Client: The target is the hydrogenase maturation factor HypA: MHELAVTESLLKTATEYALENDAKKVTSLNLLIGTLSGIVDDSVQFYWDMISADTICSQAKLNIERQPAKFKCQSCQTEYALDGELSPCPNCGSVNIRVIAGDEFLLQSIEIEK

The starting antibody Fv is: VH: QVQLQESGPGLVKPSETLSLTCTVSGGSIKKSYSSWGWIRQPPGKGLEWIGSIRNLKYTDYNPSLKSRVTISVDTSKNQFSLKMNSMTAADTAVYYCAREKEIIKFLPGQQSSYYIDYWGQGTLVTVSS VL: QSALTQPPSVSGAPGQRVAISCTGSSASNDPYIIAHWYQQLPRTAPKLLIYGNSIRASGVPDRFSGSQSGTSASLVITGLQPEDEADYFCQSWDNSLKALVFGTGTKVTVL

Backbone model:
């Protein structure tokens, strides 16, 4: 259900951009999705296939780029990436850390036909 | 899957007109608002864009070639064509037809571009007396 | 006419990393390049590799990646393989000229 709402918002946004650019059809959407977003690619694709039918975005391809999670320690300023679960700073052991990448959900570009 | 195939003469005499046709299969020129273009490559050299036809009617041409180039579409045959007048030895090249797609990037500011998603296999045109 | 500048050649051993630059002229007036990349194997037509600076075309391996910074773009090949030996061209769109502009081409040699 959460992915449905996100996917509906995506369709609305892509449609608005397409109309602003005098498009007759949107053929692709290029997305940046962070690994910390909680959004699953297959769920977005499933809902997209359903809701984009009979729209300007009908049969438009979703191209998903995954943004790895990155963190910055607030104690020692070390930037690091993690595979999987959160852990303390690998340099100093602090738990005072900030996410600096990996929570994105962005429409970066569309491909159109006019 | 869209496929593009060039056809036309492989030999053209100096001062004569080159006429090439690109046949599109696996897609429809009439139903698609894509752009359709011609690119050439002299043997052992780089790629040169010749021109494109957009939305079945708007043409853009390489400024250095514009005076002698015409691109047209025949939707009933699902084809588009290149005519190039006043051929010289310098025009000897492999000629490619292509499909072009428009991409609009939103960040850092909204900006459009065109790229080629499908190329024909190319046809060598030799200009020789 | 403007051209995108590329190095004439780069080389690397199998498994290594090579990078190809693509630099626009200031005449284009765009502060940011949008580069597209084509691979041309010997005696074949070019093939789309990367578009929109960083988007891989269908079927292109992850070892190919693209990026940009200002008016310069880069194609990176990691894990270089013998079949990567080819000519590589960048291409942009000049909106003021309504023209596609190709780079000068780079020959990648696998040692």
């Amino acid at each position: 259900m959460h992915e449905l709402a996100v996917t509906e918002s995506l369709l609305k946004t892509a449609t608005e951009y397409a109309l602003e650019n005098d498009a007759k059809k949107v053929t692709s959407l290029n997305l940046l999705i962070g690994t910390l977003s909680g959004i699953v690619d297959d769920s977005v694709q499933f809902y997209w296939d359903m809701i984009s039918a009979d729209t300007i975005c009908s049969q438009a391809k979703l191209n998903i780029e995954r943004q790895p999670a990155k963190f910055k320690c607030q104690s020692c300023q070390t930037e690091y990436a993690l595979d999987g679960e959160l852990s303390p700073c690998p340099n100093c052991g602090s738990v005072n850390i900030r996410v600096i990448a990996g929570d994105e959900f962005l429409l970066q570009s569309i491909e159109i036909e006019k | 899957q869209v496929q593009l195939q060039e056809s036309g003469p492989g030999l053209v005499k100096p001062s004569e007109t080159l006429s090439l046709t690109c046949t599109v299969s696996g897609g429809s020129i009439k139903k698609s608002y894509s752009s359709w273009g011609w690119i050439r490559q002299p043997p052992g050299k780089g790629l040169e864009w010749i021109g494109s036809i957009r939305n079945l009617k708007y043409t853009d041409y390489n400024p250095s070639l514009k005076s002698r180039v015409t691109i047209s579409v025949d939707t009933s045959k699902n084809q588009f064509s290149l005519k190039m007048n006043s051929m010289t030895a310098a025009d000897t090249a492999v000629y490619y037809c292509a499909r072009e797609k428009e991409i609009i990037k939103f960040l850092p500011g909204q900006q459009s571009s065109y790229y080629i998603d499908y190329w024909g296999q190319g046809t060598l045109v030799t200009v020789s007396s | 006419q403007s051209a995108l500048t590329q190095p004439p050649s780069v080389s690397g051993a199998p498994g290594q990393r090579v990078a190809i630059s693509c630099t626009g002229s200031s005449a284009s007036n765009d502060p940011y390049i949008i580069a597209h990349w084509y691979q041309q194997l010997p005696r074949t037509a070019p093939k789309l590799l990367i578009y929109g600076n960083s988007i891989r075309a269908s079927g292109v391996p992850d070892r190919f990646s693209g990026s940009q910074s200002g008016t310069s773009a880069s194609l990176v090949i990691t894990g270089l393989q013998p079949e990567d030996e080819a000519d590589y061209f960048c291409q942009s769109w000049d909106n003021s000229l309504k023209a596609l502009v190709f780079g000068t081409g780079t020959k990648v040699t696998v040692l």

Where do they meet?

Consultant: Heavy-chain CDR-H3 pairs backbone to backbone with a target strand at Q108, I110 and I112, and reaches helix residues Y17 and N21. CDR-H1 lies near target K24, E113 and K114, while the light chain meets target N30 and E111. Numbering is sequential along each chain. All structures and outcomes here come from computation, not measurement.

Client: How does heavy-chain S34P, in CDR-H1, affect complex formation?

Consultant: Complex formation is predicted to be disfavoured. Serine grazes target E113, while proline makes no steady contact. Heavy-chain S32 gains a hydrogen bond to target K114, but heavy-chain K101 loses its salt bridge to target E113, and heavy-chain E102 its backbone bond to target I112. Those losses may outweigh the gain.

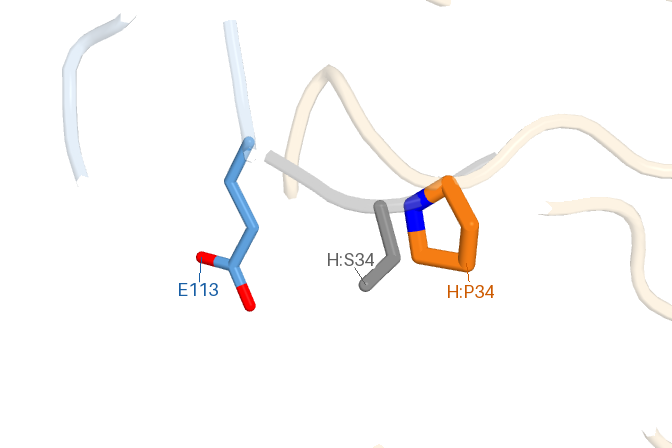
Heavy-chain S34P beside target E113, with the old side chain gray, the new one orange and the target blue. The close-ups each come from a single predicted structure, whose polar contacts are dashed; some don't hold up in repeat predictions, and the text doesn't count them.

Client: What does heavy-chain F106L, in CDR-H3, do to affinity?

Consultant: It lowers predicted affinity sharply, leaving no reliable pose. Phenylalanine lies against target Y17 and L107 through I110, with a backbone bond to Q108. The smaller leucine may fill that space poorly in this version of the loop.

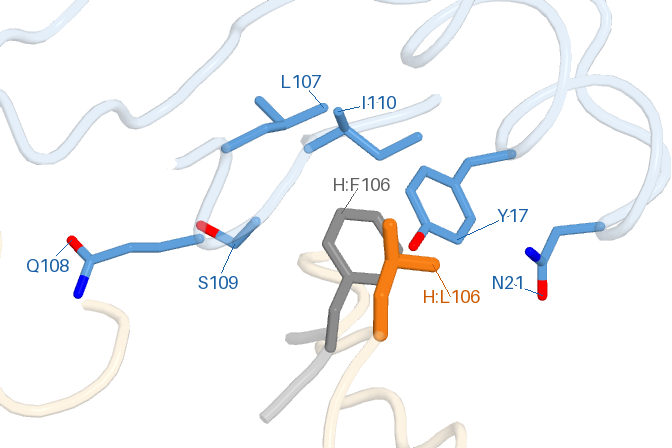
Heavy-chain F106L laid onto the baseline pose, with target Y17, N21 and L107 through I110.

Client: Do heavy-chain S34Y and E102D, in CDR-H1 and CDR-H3, improve binding?

Consultant: No, predicted binding is worse. Tyrosine only brushes target E113, as serine does, and the shorter aspartate keeps glutamate's contacts with target I112 and K114. Heavy-chain K101 switches its salt bridge from target E113 to E111, and heavy-chain Q110 gains target Y17 and E20. The contacts don't clearly explain the decline.

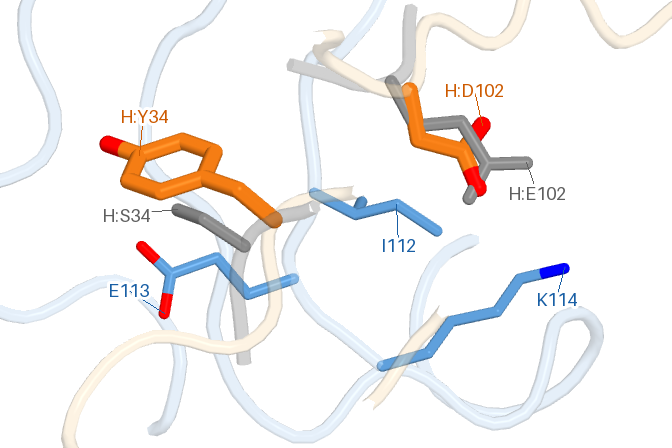
Heavy-chain S34Y and E102D with target I112, E113 and K114.

Client: Does a candidate with heavy-chain I104S and light-chain S58Q gain or lose affinity?

Consultant: It is predicted to lose a great deal, with no dependable placement. In CDR-H3, isoleucine nestles against target N21, I110 and I112, whereas the CDR-L2 serine has no steady contact. Losing that hydrophobic bulk is the likelier cause, though neither mutation appears alone.

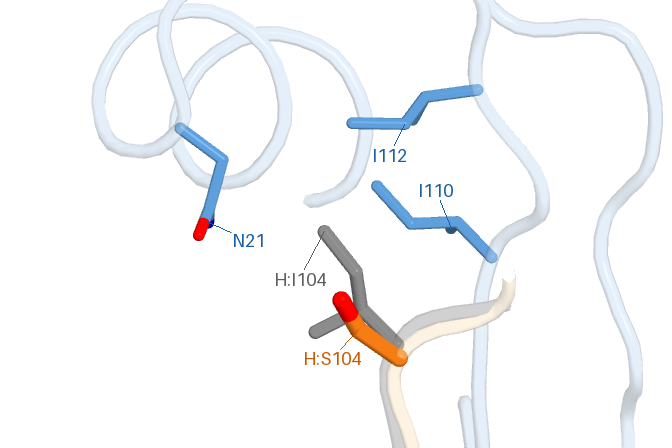
Heavy-chain I104S laid onto the baseline pose, with target N21, I110 and I112.

Client: What happens to complex formation with heavy-chain Y33R, in CDR-H1?

Consultant: It is predicted to be favoured, so this becomes the baseline. Tyrosine rests against target K24, E113 and K114. Arginine retains the E113 contact but puts a positive charge near K24. The contacts don't explain the gain, though the ring appears dispensable.

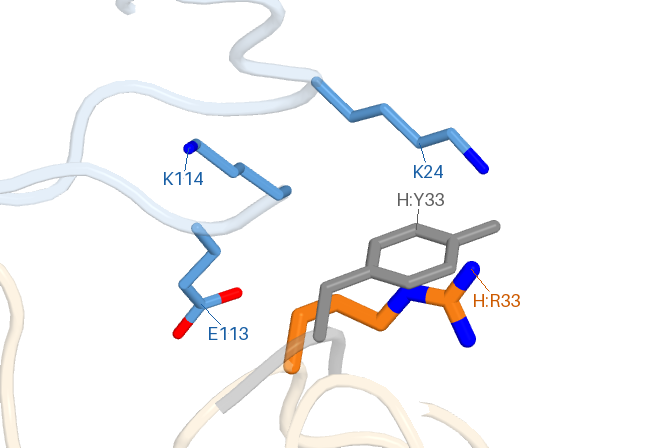
Heavy-chain Y33R with target K24, E113 and K114.

Client: What do heavy-chain R33H, E102R and F106V, plus light-chain I55D, do to affinity?

Consultant: They lower it greatly in the prediction, and the pose becomes uncertain. Histidine replaces the arginine by target E113, a positive charge replaces target K114's salt-bridge partner, and valine shrinks the side chain facing target Y17. In CDR-L2, aspartate replaces the isoleucine touching target N30. Several could hurt, so none can be singled out.

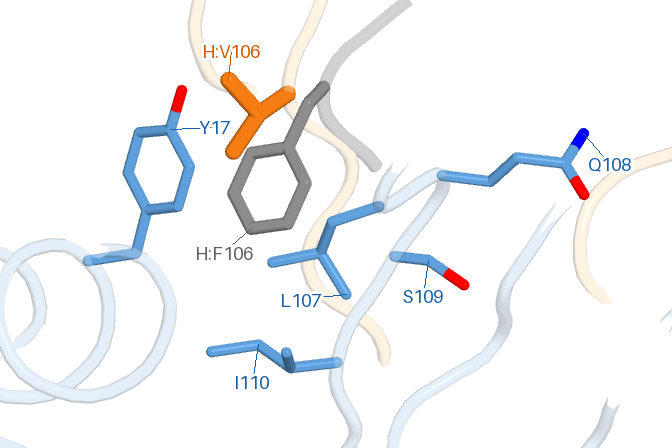
Heavy-chain F106V laid onto the baseline pose, with target Y17 and L107 through I110.

Client: Does heavy-chain K101M, in CDR-H3, make binding better?

Consultant: No, predicted binding is far worse, with no trustworthy pose. In this baseline, lysine only skims target T27 and E111, which hardly explains the drop. Its charge may matter near target E111 and E113, or it may support the loop's shape.

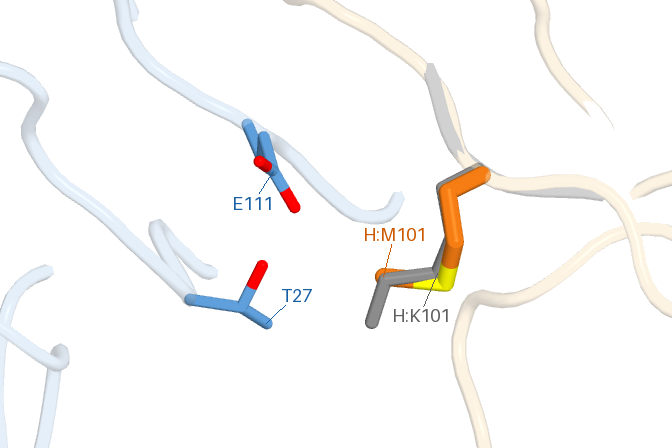
Heavy-chain K101M laid onto the baseline pose, with target T27 and E111.

Client: Is affinity gained or lost with light-chain S54T, in CDR-L2?

Consultant: Neither; predicted affinity is about the same, and the baseline stays. Neither residue contacts the target steadily, so the extra methyl probably has little to act on.

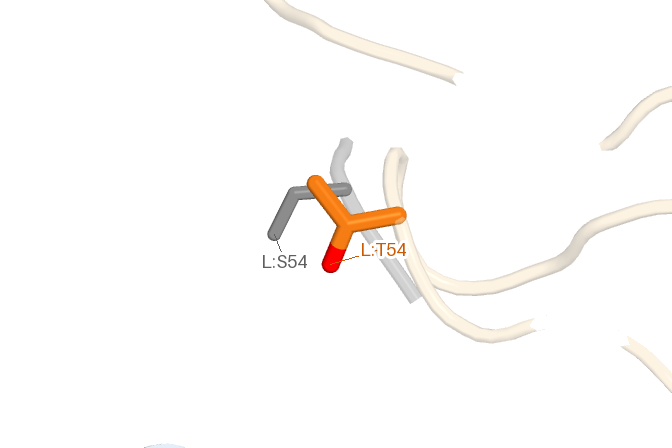
Light-chain S54T, with no target residue close enough to draw.

Client: How does complex formation fare with heavy-chain L107V and Q110R, both in CDR-H3?

Consultant: It is predicted to be disfavoured. Valine settles against target L106, which leucine only brushes. Arginine keeps glutamine's contact with target Y17 and adds a salt bridge to target E20. The contacts look richer, so they don't explain the loss.

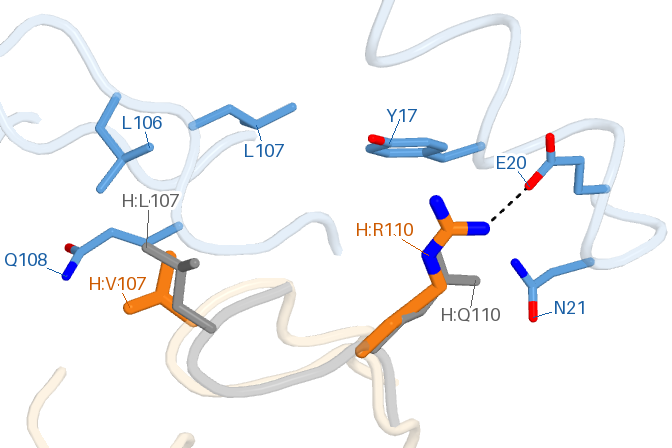
Heavy-chain L107V and Q110R with target Y17, E20, N21, L106, L107 and Q108.

Client: What does heavy-chain F106W do to affinity?

Consultant: Predicted affinity falls steeply, and no convincing pose emerges. Tryptophan's double ring may be too bulky for the space phenylalanine occupies between target Y17 and the strand.

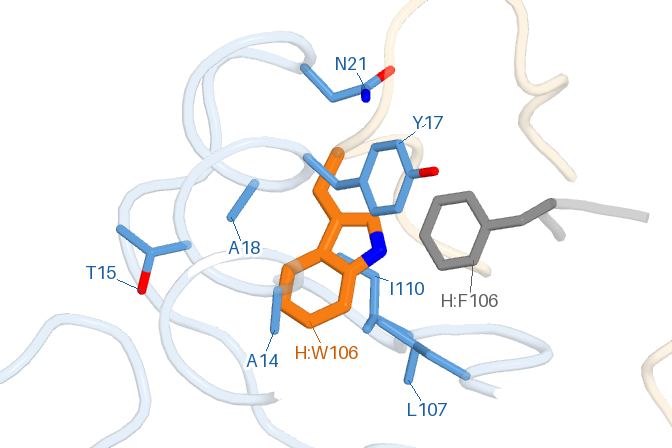
Heavy-chain F106W laid onto the baseline pose, with target A14, T15, Y17, A18, N21, L107 and I110.

Client: Do heavy-chain R33G, S34P, R54Y and Y115F together improve binding?

Consultant: Yes, predicted binding goes up, and all four enter the baseline. Glycine removes the positive charge near target K24, and proline now rests on target E113. Neighbouring heavy-chain S32 gains contact with target K24 and a hydrogen bond to K114's backbone. Position 54, in CDR-H2, has no steady contact either way. In CDR-H3, F115 gives up tyrosine's hydrogen bond to target E111, and I104 loses its packing against target I110. Glycine might let the loop accommodate a proline that hurts on its own, but no mutation can take sole credit.

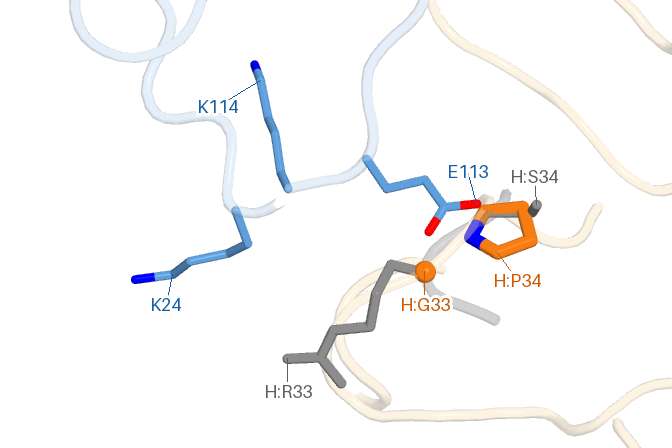
Heavy-chain R33G and S34P with target K24, E113 and K114.

Client: Does combining heavy-chain F106L and Q110P gain or lose affinity?

Consultant: It gains predicted affinity and becomes the baseline. Leucine keeps target Y17, L107, S109 and the backbone bond to Q108, though it covers less than phenylalanine. Proline sits against target Y17, which glutamine now only grazes. Heavy-chain I104 regains target I110, and heavy-chain L107 engages target L106 and Q108, while heavy-chain K105 loosens from target S109. Since F106L fares badly in the starting design, its value seems to depend on context, perhaps proline shaping the loop.

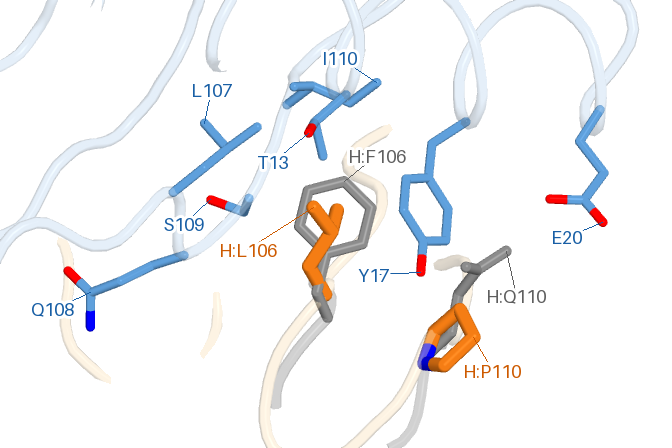
Heavy-chain F106L and Q110P with target T13, Y17, E20 and L107 through I110.

Client: How do heavy-chain K105F and L106F, in CDR-H3, affect complex formation?

Consultant: It is predicted to be disfavoured. F105 lies more firmly against target S109 than lysine does, and F106 recovers target Q108 and I110. However, heavy-chain I104 loses its packing with target I110, and heavy-chain L107 with target L106 and Q108. The two rings may gain contacts at their neighbours' expense.

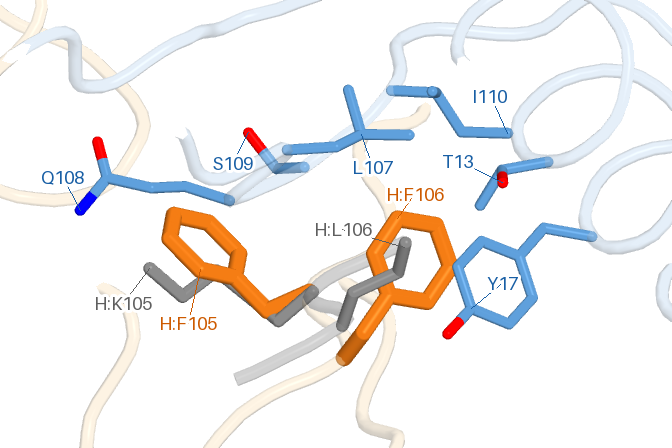
Heavy-chain K105F and L106F with target T13, Y17 and L107 through I110.

Client: What does heavy-chain N55D, in CDR-H2, do to affinity?

Consultant: Nothing meaningful; predicted affinity holds steady, and the baseline stays. Asparagine hydrogen-bonds to the backbone of target K114, which aspartate only brushes. Heavy-chain S32 loses its bond there too, so these bonds may contribute little.

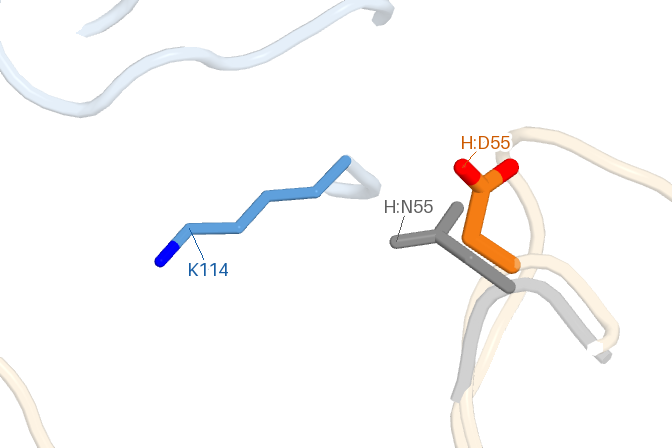
Heavy-chain N55D beside target K114.

Client: Which design is best overall?

Consultant: The one carrying heavy-chain Y33G, S34P, R54Y, F106L, Q110P and Y115F. It is predicted to bind far better than the start, with a confidently modelled interface: VH: QVQLQESGPGLVKPSETLSLTCTVSGGSIKKSGPSWGWIRQPPGKGLEWIGSIYNLKYTDYNPSLKSRVTISVDTSKNQFSLKMNSMTAADTAVYYCAREKEIIKLLPGPQSSYFIDYWGQGTLVTVSS VL: QSALTQPPSVSGAPGQRVAISCTGSSASNDPYIIAHWYQQLPRTAPKLLIYGNSIRASGVPDRFSGSQSGTSASLVITGLQPEDEADYFCQSWDNSLKALVFGTGTKVTVL

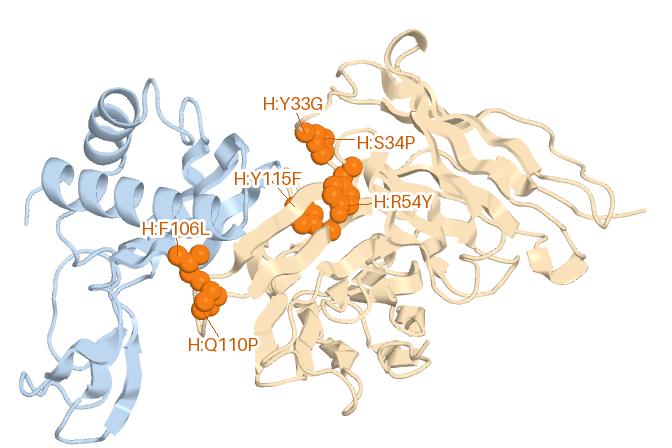
The final complex, with the target pale blue, the binder pale orange and side chains differing from the start as orange spheres.

Client: So what does this target want from a binder?

Consultant: The predictions favour a CDR-H3 that pairs with the backbone of target Q108, I110 and I112. On the heavy chain, that goes with hydrophobic I103 over target S109 and E111, I104 against target I110 and I112, and L107 against target L106. Heavy-chain K101 should stay, and acidic E102 suits target K114. Facing target Y17, the best combination is heavy-chain L106 with P110, while G33 with P34 suits CDR-H1 in the final setting. Light-chain Y51 and I55 flank the site at target E111 and N30.

The predictions argue against methionine at heavy-chain 101, tryptophan at 106 and, less certainly, a small polar residue at 104. They also warn against lifting S34P or F106L out of context, or assuming that an extra salt bridge raises predicted affinity.